The starting design is a 73-residue minibinder that lays two helices against its target, the 50S ribosomal protein L11 methyltransferase from Xanthomonadaceae. All the structures here, and every gain or loss in binding, come from computation rather than experiment.

Target sequence: ERLGGGDVLDFGCGSGILALAALKLGAVYAVGVDNDPQALLASRENALRNRVAERLEVYLPAEAPVRRYPVVVANILASTLVALAERLAGYVAPGGRLALSGILRGEEEEVLRCYAVWLDVLGCEEEDGWIRIDGVRRC

Starting binder: MSEVEELFEKLKRELKMFMRLFGEDMGEEDVREAIRELLEVFRDMVRPLAGSEEAVEEFERRFLEELLEAFKR

The predicted pose of the binder on its target:
Amino acid sequence: ERLGGGDVLDFGCGSGILALAALKLGAVYAVGVDNDPQALLASRENALRNRVAERLEVYLPAEAPVRRYPVVVANILASTLVALAERLAGYVAPGGRLALSGILRGEEEEVLRCYAVWLDVLGCEEEDGWIRIDGVRRC
Amino acid sequence: MSEVEELFEKLKRELKMFMRLFGEDMGEEDVREAIRELLEVFRDMVRPLAGSEEAVEEFERRFLEELLEAFKR
Repeated sequence: ERLGGGDVLDFGCGSGILALAALKLGAVYAVGVDNDPQALLASRENALRNRVAERLEVYLPAEAPVRRYPVVVANILASTLVALAERLAGYVAPGGRLALSGILRGEEEEVLRCYAVWLDVLGCEEEDGWIRIDGVRRC
Repeated sequence: MSEVEELFEKLKRELKMFMRLFGEDMGEEDVREAIRELLEVFRDMVRPLAGSEEAVEEFERRFLEELLEAFKR
């Protein structure tokens, strides 16, 4: 009845709030990835405080498991989204969902062009100068 | 405090996006319950950063109002 029972990857997880939100909304398991070791520590502490620590794993990008997820979210800079597009798309299971944010108005065309290789884009919305893009991974 | 405010605005945008993309198949009551659970997560993350319990309550109220508004058309 909630978000569904799949796993979520939160790329650029920061303090882990999106991963934790996914778990509270019905995700079975969450993986967070962040370049900043302090973000990983904060994510683990937040998961412990919210009693979901055994349902969250966090990694530096070089250490993240190679696997696919039904849902991937990434809130990172547009230049990084473009640079890592093949990798991020590769985390998405065929037919899975990818949501991208951290994109400023004016940056969305390059991101859209880049990800159109792998995604059927469902939406590109703006709020307060920030862009979000979501789509479904083609097989 | 500006650190907490920046965190709040960033998380609000991220959660609004997340809920719109992945919560749209949920019934209205299920959405409200999920928001209450997210409020608990938000409060626990903000409390160590806030300077007072009043500040925590204020961010809690704002979080609830703004996230619920994101689900209205």

The binder's first helix reaches across a greasy target helix, which carries Ile17, Leu18, Ala21 and Leu25, and onto the neighboring strands. Its second helix lies along the target's Ile17 to Leu25 stretch and extends toward Asn46 and Asn50. Each mutant is compared with the template, meaning the best design so far.

## Positions 18 and 26

Binder Phe18 sits among target Leu3, Leu18, Ala21, Ala22, Leu25 and Val73, while loop residue Met26 grazes target Glu1. Would you keep p.Phe18Pro/p.Met26Lys or drop it?

Keep it: predicted binding improves, and this becomes the template. The binder shifts, Pro18 touches only target Leu18 and Ala21, and Lys26 hydrogen-bonds to the backbone of target Leu25. Proline usually strains a helix, so the gain is surprising. Losing the bulky ring may let the binder settle differently.

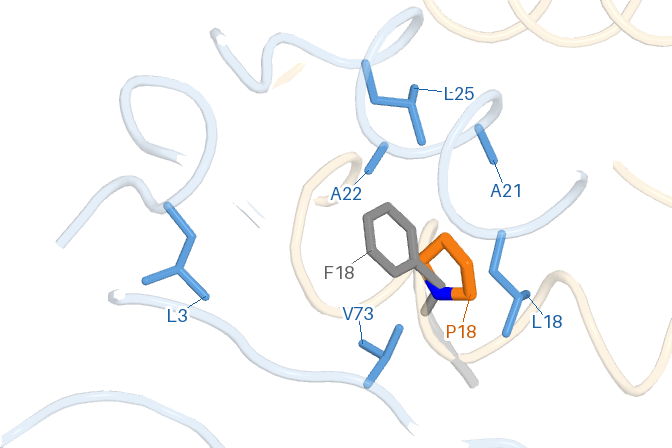
p.Phe18Pro near target Leu18, Ala21 and Leu25, with the old side chain gray, the new one orange and target residues blue. Throughout, dashed lines are the polar contacts of just the one model drawn; the text goes by what most predictions agree on, which may be fewer bonds.

## Positions 21 and 38

Binder Leu21 rests against target Arg97, and Leu38 against target Leu20, Ala21 and Lys24. Would p.Leu21Ile/p.Leu38Asp tighten or loosen the grip?

Loosen it sharply, the prediction says. The mutant has no reliable placement on the target. Burying aspartate's charge on a greasy surface is a plausible cause, though Ile21 may contribute.

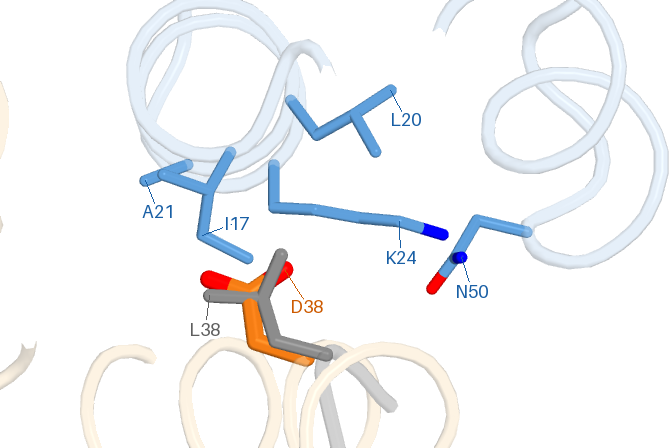
p.Leu38Asp beside target Leu20, Ala21 and Lys24.

## Positions 11 and 22

Binder Leu11 touches target Ile17, and Phe22 nestles among target Val8, Ala22, Leu25, Ala27 and Val71. Would ordering p.Leu11Tyr/p.Phe22Tyr give me a better binder?

Yes, a better predicted binder, and both swaps carry forward. Tyr11 stays on target Ile17, while Tyr22 trades target Val8 for Leu3. Tyrosine may suit a patch's edge, where its ring can pack and its hydroxyl can meet water. Either swap could be responsible.

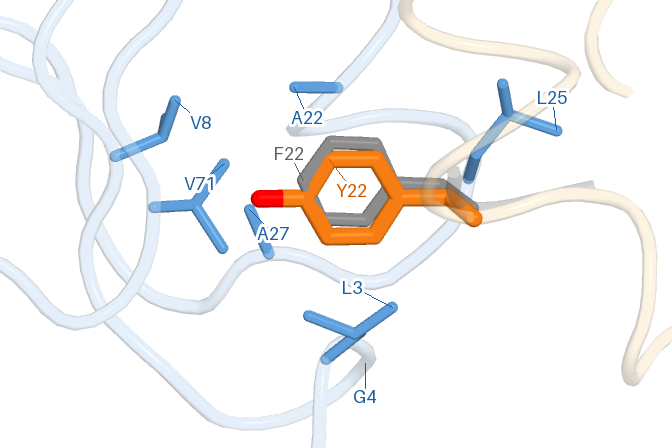
p.Phe22Tyr among target Leu3, Val8, Ala22, Leu25, Ala27 and Val71.

## Positions 41 and 44

On the binder's second helix, Val41 contacts target Asn46 and Asn50, and Asp44 brushes target Arg49. Would p.Val41Leu/p.Asp44Arg hurt how this binder sticks?

Yes, it's predicted to hurt badly. Leu41 now meets target Ile17 and Asn46, while Arg44 puts a positive charge beside target Arg49. Repulsion is a likely cost, and the larger leucine may also fit poorly.

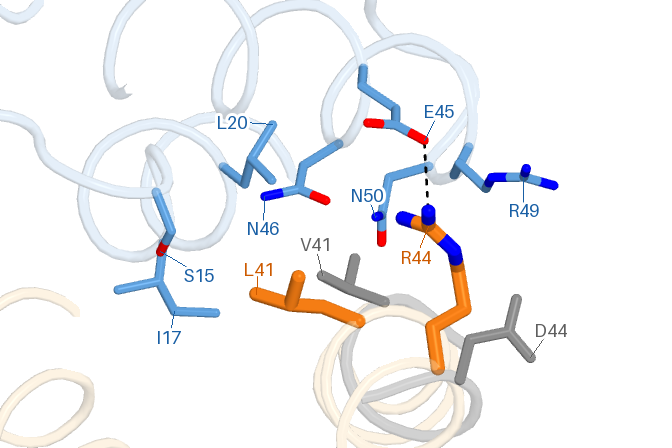
p.Val41Leu/p.Asp44Arg near target Ile17, Asn46, Arg49 and Asn50.

## Position 17

Binder Met17 stretches over target strand residues Val73, Ala99, Leu100 and Ser101. Is p.Met17Thr one to keep or drop?

Either way; computed binding hardly shifts, and the template keeps methionine. The shorter threonine only skims the strands, which suggests that close packing here adds little in this template.

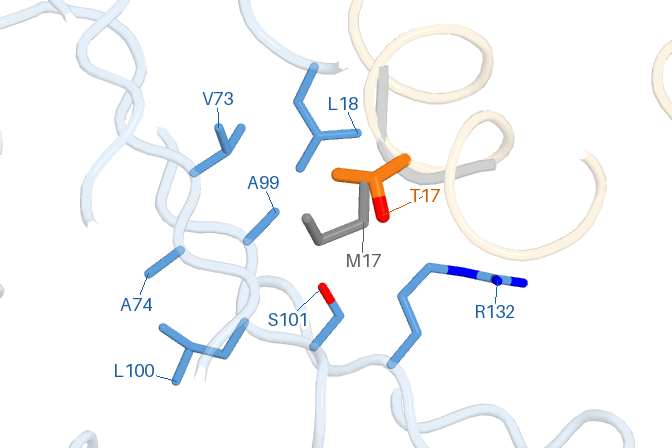
p.Met17Thr over target Val73, Ala99, Leu100 and Ser101.

## Positions 18 and 37

Binder Pro18 touches target Leu18 and Ala21, and Glu37 forms a salt bridge with target Lys24. Would p.Pro18Val/p.Glu37Arg tighten or loosen the grip?

Tighten it considerably, as modelled, making this the new template. Val18 adds target Ala22 to its contacts. Arg37 gives up the salt bridge but hydrogen-bonds to the backbone of target Lys24 and lies against Lys24 and Leu25. Valine plausibly restores a regular helix without phenylalanine's bulk, although the two swaps' shares can't be separated.

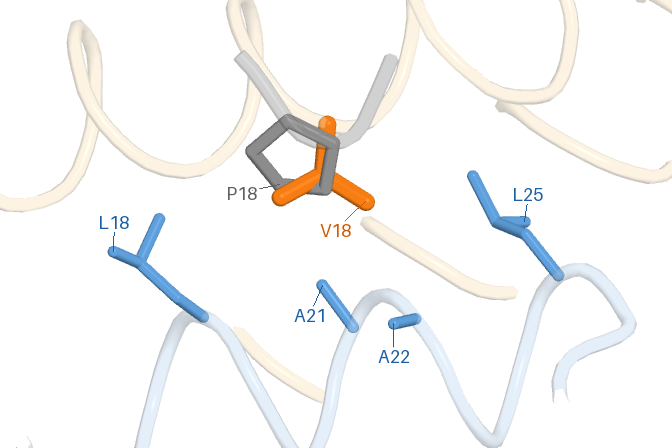
p.Pro18Val against target Leu18, Ala21, Ala22 and Leu25.

## Positions 14 and 15

Binder Glu14 lies against target Ile17 and Leu18 and hydrogen-bonds to target Asn75. Its neighbor Leu15 also touches target Ile17. Would ordering p.Glu14Lys/p.Leu15Val get me a better binder?

No, a much worse one by prediction. Lys14 loses the bond to target Asn75, and Val15 slips off target Ile17, just grazing Ala21. Losing a polar anchor and some greasy contact together probably explains it.

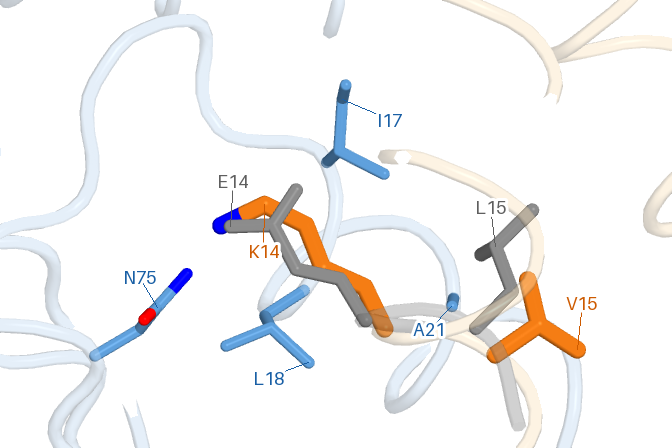
p.Glu14Lys/p.Leu15Val near target Ile17, Leu18, Ala21 and Asn75.

## Positions 17 and 38

Binder Met17 now contacts target Leu18, Ala99, Ser101 and Arg132, while Leu38 meets target Ala21 and Leu25. Would p.Met17Trp/p.Leu38Phe hurt binding?

Yes, the predicted damage is large. Trp17 spreads across the target strands, including Val71, Val73 and Arg97, and Phe38 moves toward target Ile17. Meanwhile binder Glu14 and Leu15 lose target Ile17, and Val18 loses target Leu18. One or both rings may be levering the first helix out of its seat.

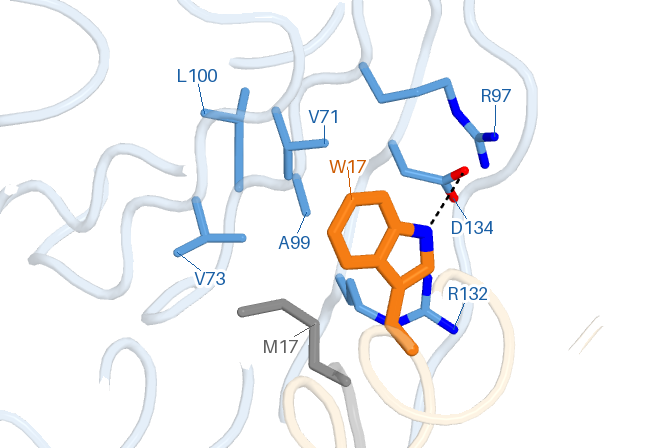
p.Met17Trp across target Val71, Val73, Arg97, Ala99, Arg132 and Asp134.

## Positions 44 and 45

Binder Asp44 sits against target Arg49, and Met45 against target Ile17 and Asn46. Would you keep p.Asp44Asn/p.Met45Phe or drop it?

Drop it; predicted binding suffers. Asn44 gains a hydrogen bond to target Asn50, and Phe45 adds target Ser15 and Leu20. Those gains don't explain the decline. Removing a negative charge near target Arg49 might, as might an awkwardly placed ring.

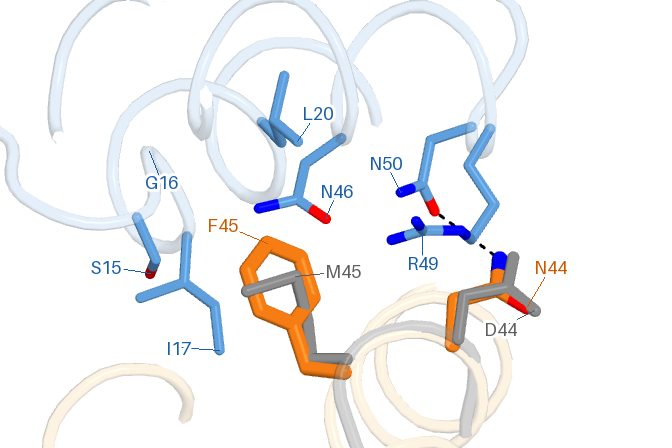
p.Asp44Asn/p.Met45Phe near target Ser15, Ile17, Leu20, Asn46, Arg49 and Asn50.

## Positions 16 and 22

Binder Lys16 makes a salt bridge with target Glu127, and Tyr22 contacts target Leu3, Ala22, Leu25, Ala27 and Val71. Would p.Lys16His/p.Tyr22Phe tighten or loosen the grip?

The computed grip loosens a lot. His16, shorter and mostly neutral, loses the salt bridge, and Phe22 turns from target Leu3 back to Val8. This fits a preference for tyrosine at 22, but the missing charge pair could matter as much.

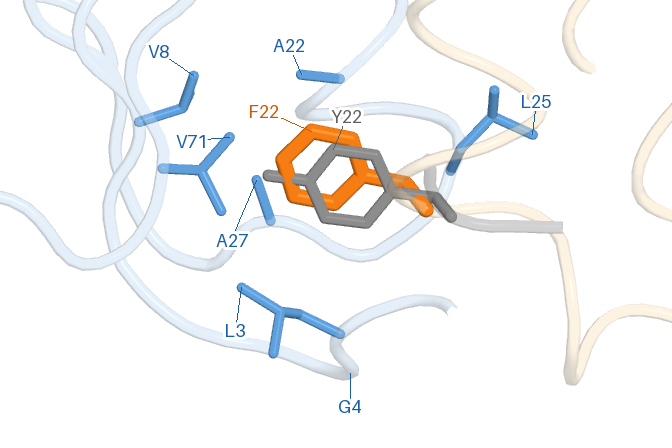
p.Tyr22Phe among target Leu3, Val8, Ala22, Leu25, Ala27 and Val71.

## Position 45

The template's Met45 touches target Ile17 and Asn46. Would ordering p.Met45Phe alone give me a better binder?

No, a worse predicted binder. The ring again adds target Ser15 and Leu20, and this time it is the only change, so it is enough to cause a decline. Flexible methionine probably follows this partly polar surface better than a rigid ring does.

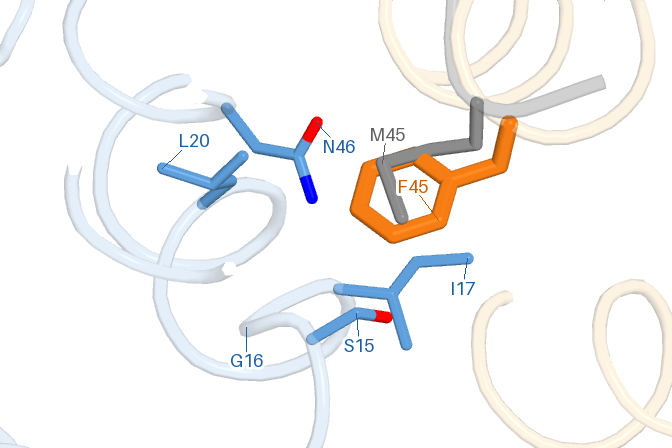
p.Met45Phe beside target Ser15, Ile17, Leu20 and Asn46.

## Position 26

Binder Lys26, in the loop between the helices, no longer holds any steady target contact. Would p.Lys26Met, restoring the starting residue, hurt binding?

No, it's predicted to help, and the mutant becomes the template. Met26 only brushes target Leu25, but nearby binder Glu24 gains a salt bridge with target Arg97, while also approaching the like-charged target Asp134. The benefit may be indirect, through how the loop sits.

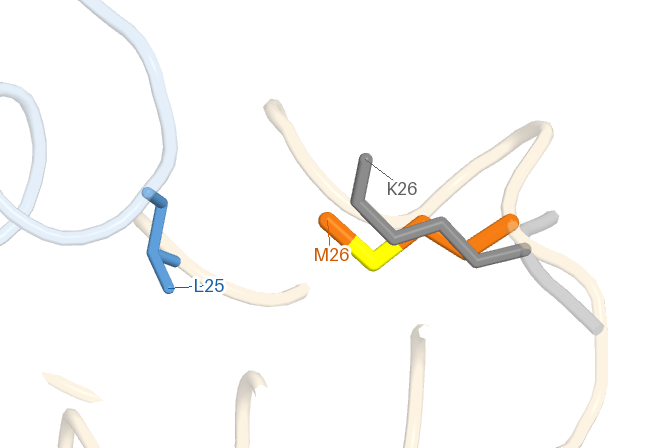
p.Lys26Met next to target Leu25.

## Positions 14 and 17

Binder Glu14 hydrogen-bonds to target Asn75, and Met17 spans target Leu18, Ala99, Ser101 and Arg132. Would you keep p.Glu14Gln/p.Met17Thr or drop it?

Drop it; modelled binding falls steeply. Gln14 keeps its neighbors but loses the hydrogen bond, and Thr17 retains only target Arg132. Threonine was harmless earlier, which points toward Gln14, although the template has changed since then.

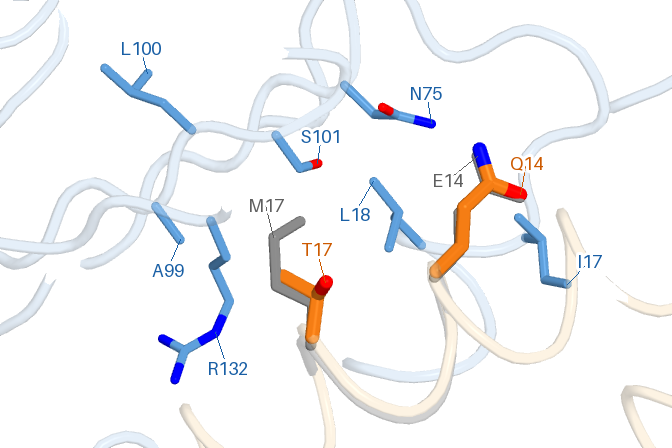
p.Glu14Gln/p.Met17Thr near target Leu18, Asn75, Ala99, Ser101 and Arg132.

## Positions 30 and 41

Binder Asp30 has no lasting contact with the target, and Val41 now leans on target Lys24. Would p.Asp30His/p.Val41Met tighten or loosen the grip?

Loosen it greatly, according to the prediction. His30 grazes target Arg2, and Met41 reaches target Ile17, Leu20, Ala21 and Asn50. The wider contact doesn't account for the loss. A long side chain at 41 may crowd the interface, or Asp30 may help the binder's own helix.

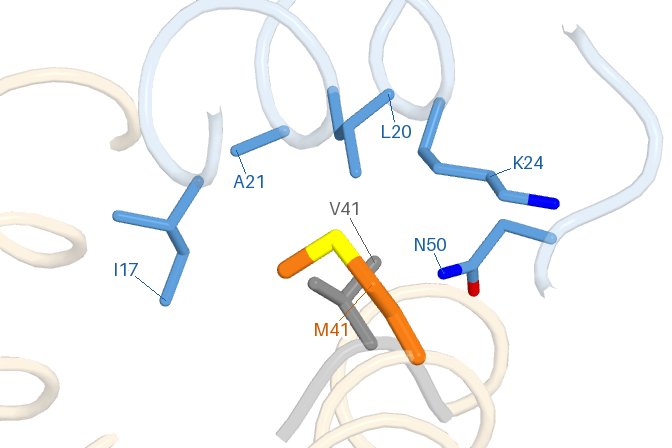
p.Val41Met among target Ile17, Leu20, Ala21, Lys24 and Asn50.

## Positions 20 and 40

Binder Arg20 lies against target Arg132 despite their shared charge, and Glu40 skims target Asn50 and Arg51. Would ordering p.Arg20Leu/p.Glu40Ala give me a better binder?

No, one predicted to be far worse. Leu20 scarcely reaches target Arg132, and Ala40 makes no steady contact. Arginines can stack, so that pairing may be useful. Glu40 may also supply a helpful negative charge near target Arg51.

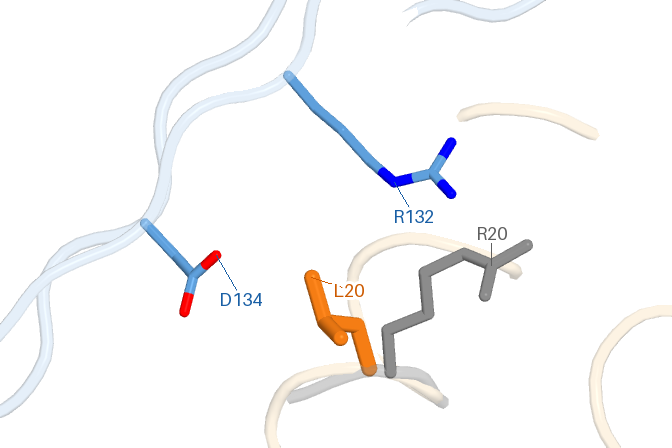
p.Arg20Leu near target Arg132 and Asp134.

## Positions 13 and 24

Binder Arg13 rests on target Trp130, and Glu24 pairs with target Arg97, close to Asp134. Would p.Arg13Leu/p.Glu24Gln hurt how this binder sticks?

Yes, heavily, in the model. Leu13 still touches target Trp130 and adds Glu127, but Gln24 loses its hold on the target. The vanished salt bridge is one likely cost. Another is that leucine lacks the positive charge that draws arginine to an aromatic ring.

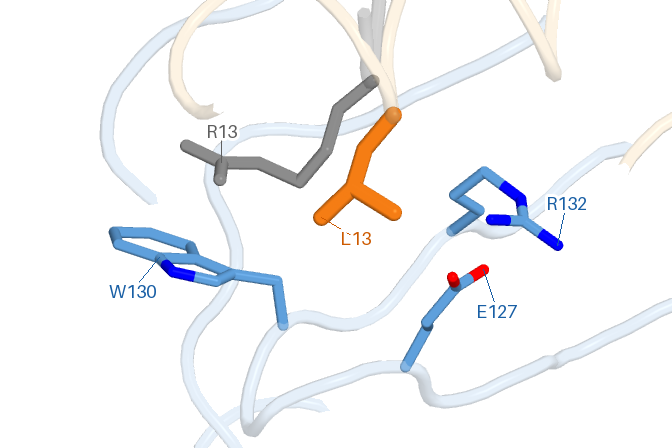
p.Arg13Leu beside target Glu127, Trp130 and Arg132.

## Position 21

Binder Leu21 sits between target Leu3 and Arg97. Is p.Leu21Glu a keeper or one to drop?

Drop it; predicted binding deteriorates severely, and no dependable bound arrangement emerges. Target Arg97 might look like a partner for glutamate, but the surroundings are largely hydrophobic. Stripping water from a charge there probably costs more than a salt bridge could repay.

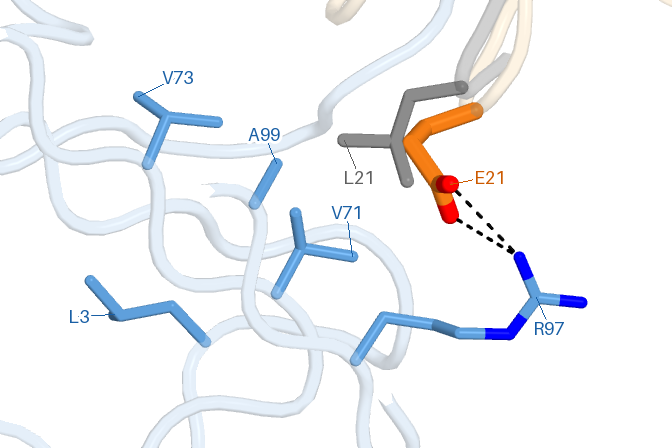
p.Leu21Glu near target Leu3, Val71, Val73, Arg97 and Ala99.

## Positions 13 and 41

Binder Arg13 lies on target Trp130, and Val41 on target Lys24. Would p.Arg13Tyr/p.Val41Ala tighten or loosen the grip?

Loosen it markedly, as computed. Tyr13 leaves target Trp130 for Glu127 and a hydrogen bond to Asp128. Ala41 keeps target Lys24 and makes a backbone hydrogen bond to Asn50. Binder Glu14 and Leu15 lose target Ile17, as in the Leu13 mutant, hinting that Arg13 helps seat the first helix.

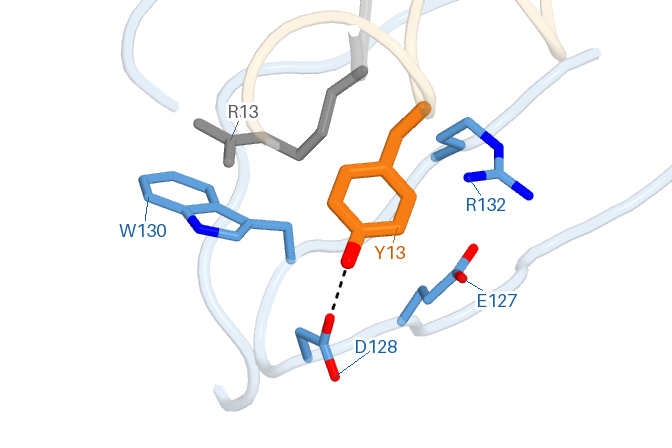
p.Arg13Tyr near target Glu127, Asp128, Trp130 and Arg132.

## What this target wants

The best design is the template left by p.Lys26Met. It differs from the start by p.Leu11Tyr/p.Phe18Val/p.Phe22Tyr/p.Glu37Arg and is predicted to bind far better, with a confidently modelled interface.

Final binder: MSEVEELFEKYKRELKMVMRLYGEDMGEEDVREAIRRLLEVFRDMVRPLAGSEEAVEEFERRFLEELLEAFKR

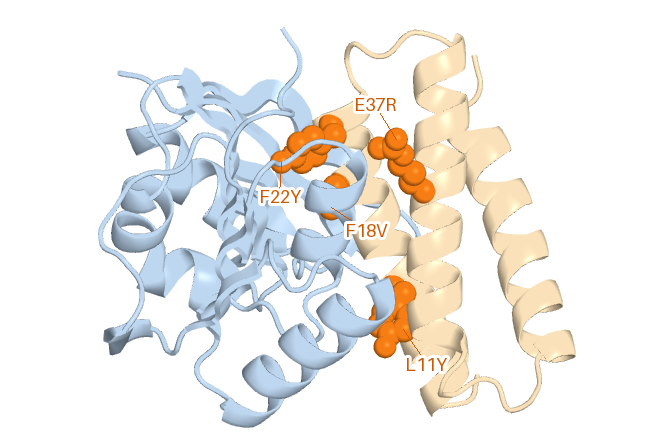
The final complex, with the target pale blue, the binder pale orange and side chains that differ from the start as orange spheres.

The predictions favor a hydrophobic core of modest side chains on the binder: valine at 18 against target Leu18, Ala21 and Ala22, leucine at 21 by target Leu3, and leucine at 38 by target Leu25. Tyr11, Leu15 and flexible Met45 cover target Ile17, while Tyr22 fills the patch around target Ala27 and Val71. Position 17 tolerated threonine in one template, and methionine is preferred to lysine at 26.

Around that core, they favor specific polar pairings: binder Glu14 with target Asn75, Arg13 with target Trp130, Lys16 with target Glu127, Glu24 with target Arg97, and Arg37 with the backbone of target Lys24. These were changed alongside other residues, so their individual worth is less certain, as is the case for keeping Arg20, Val41 and Asp44.

The clearest things to avoid are glutamate at 21 and phenylalanine at 45, each of which lowers predicted binding by itself. Paired swaps also caution against a charge at 38, big rings at 17 and 38, resizing Val41, and a positive charge facing target Arg49. On this target, the predictions favor side chains that fit over those that simply touch more.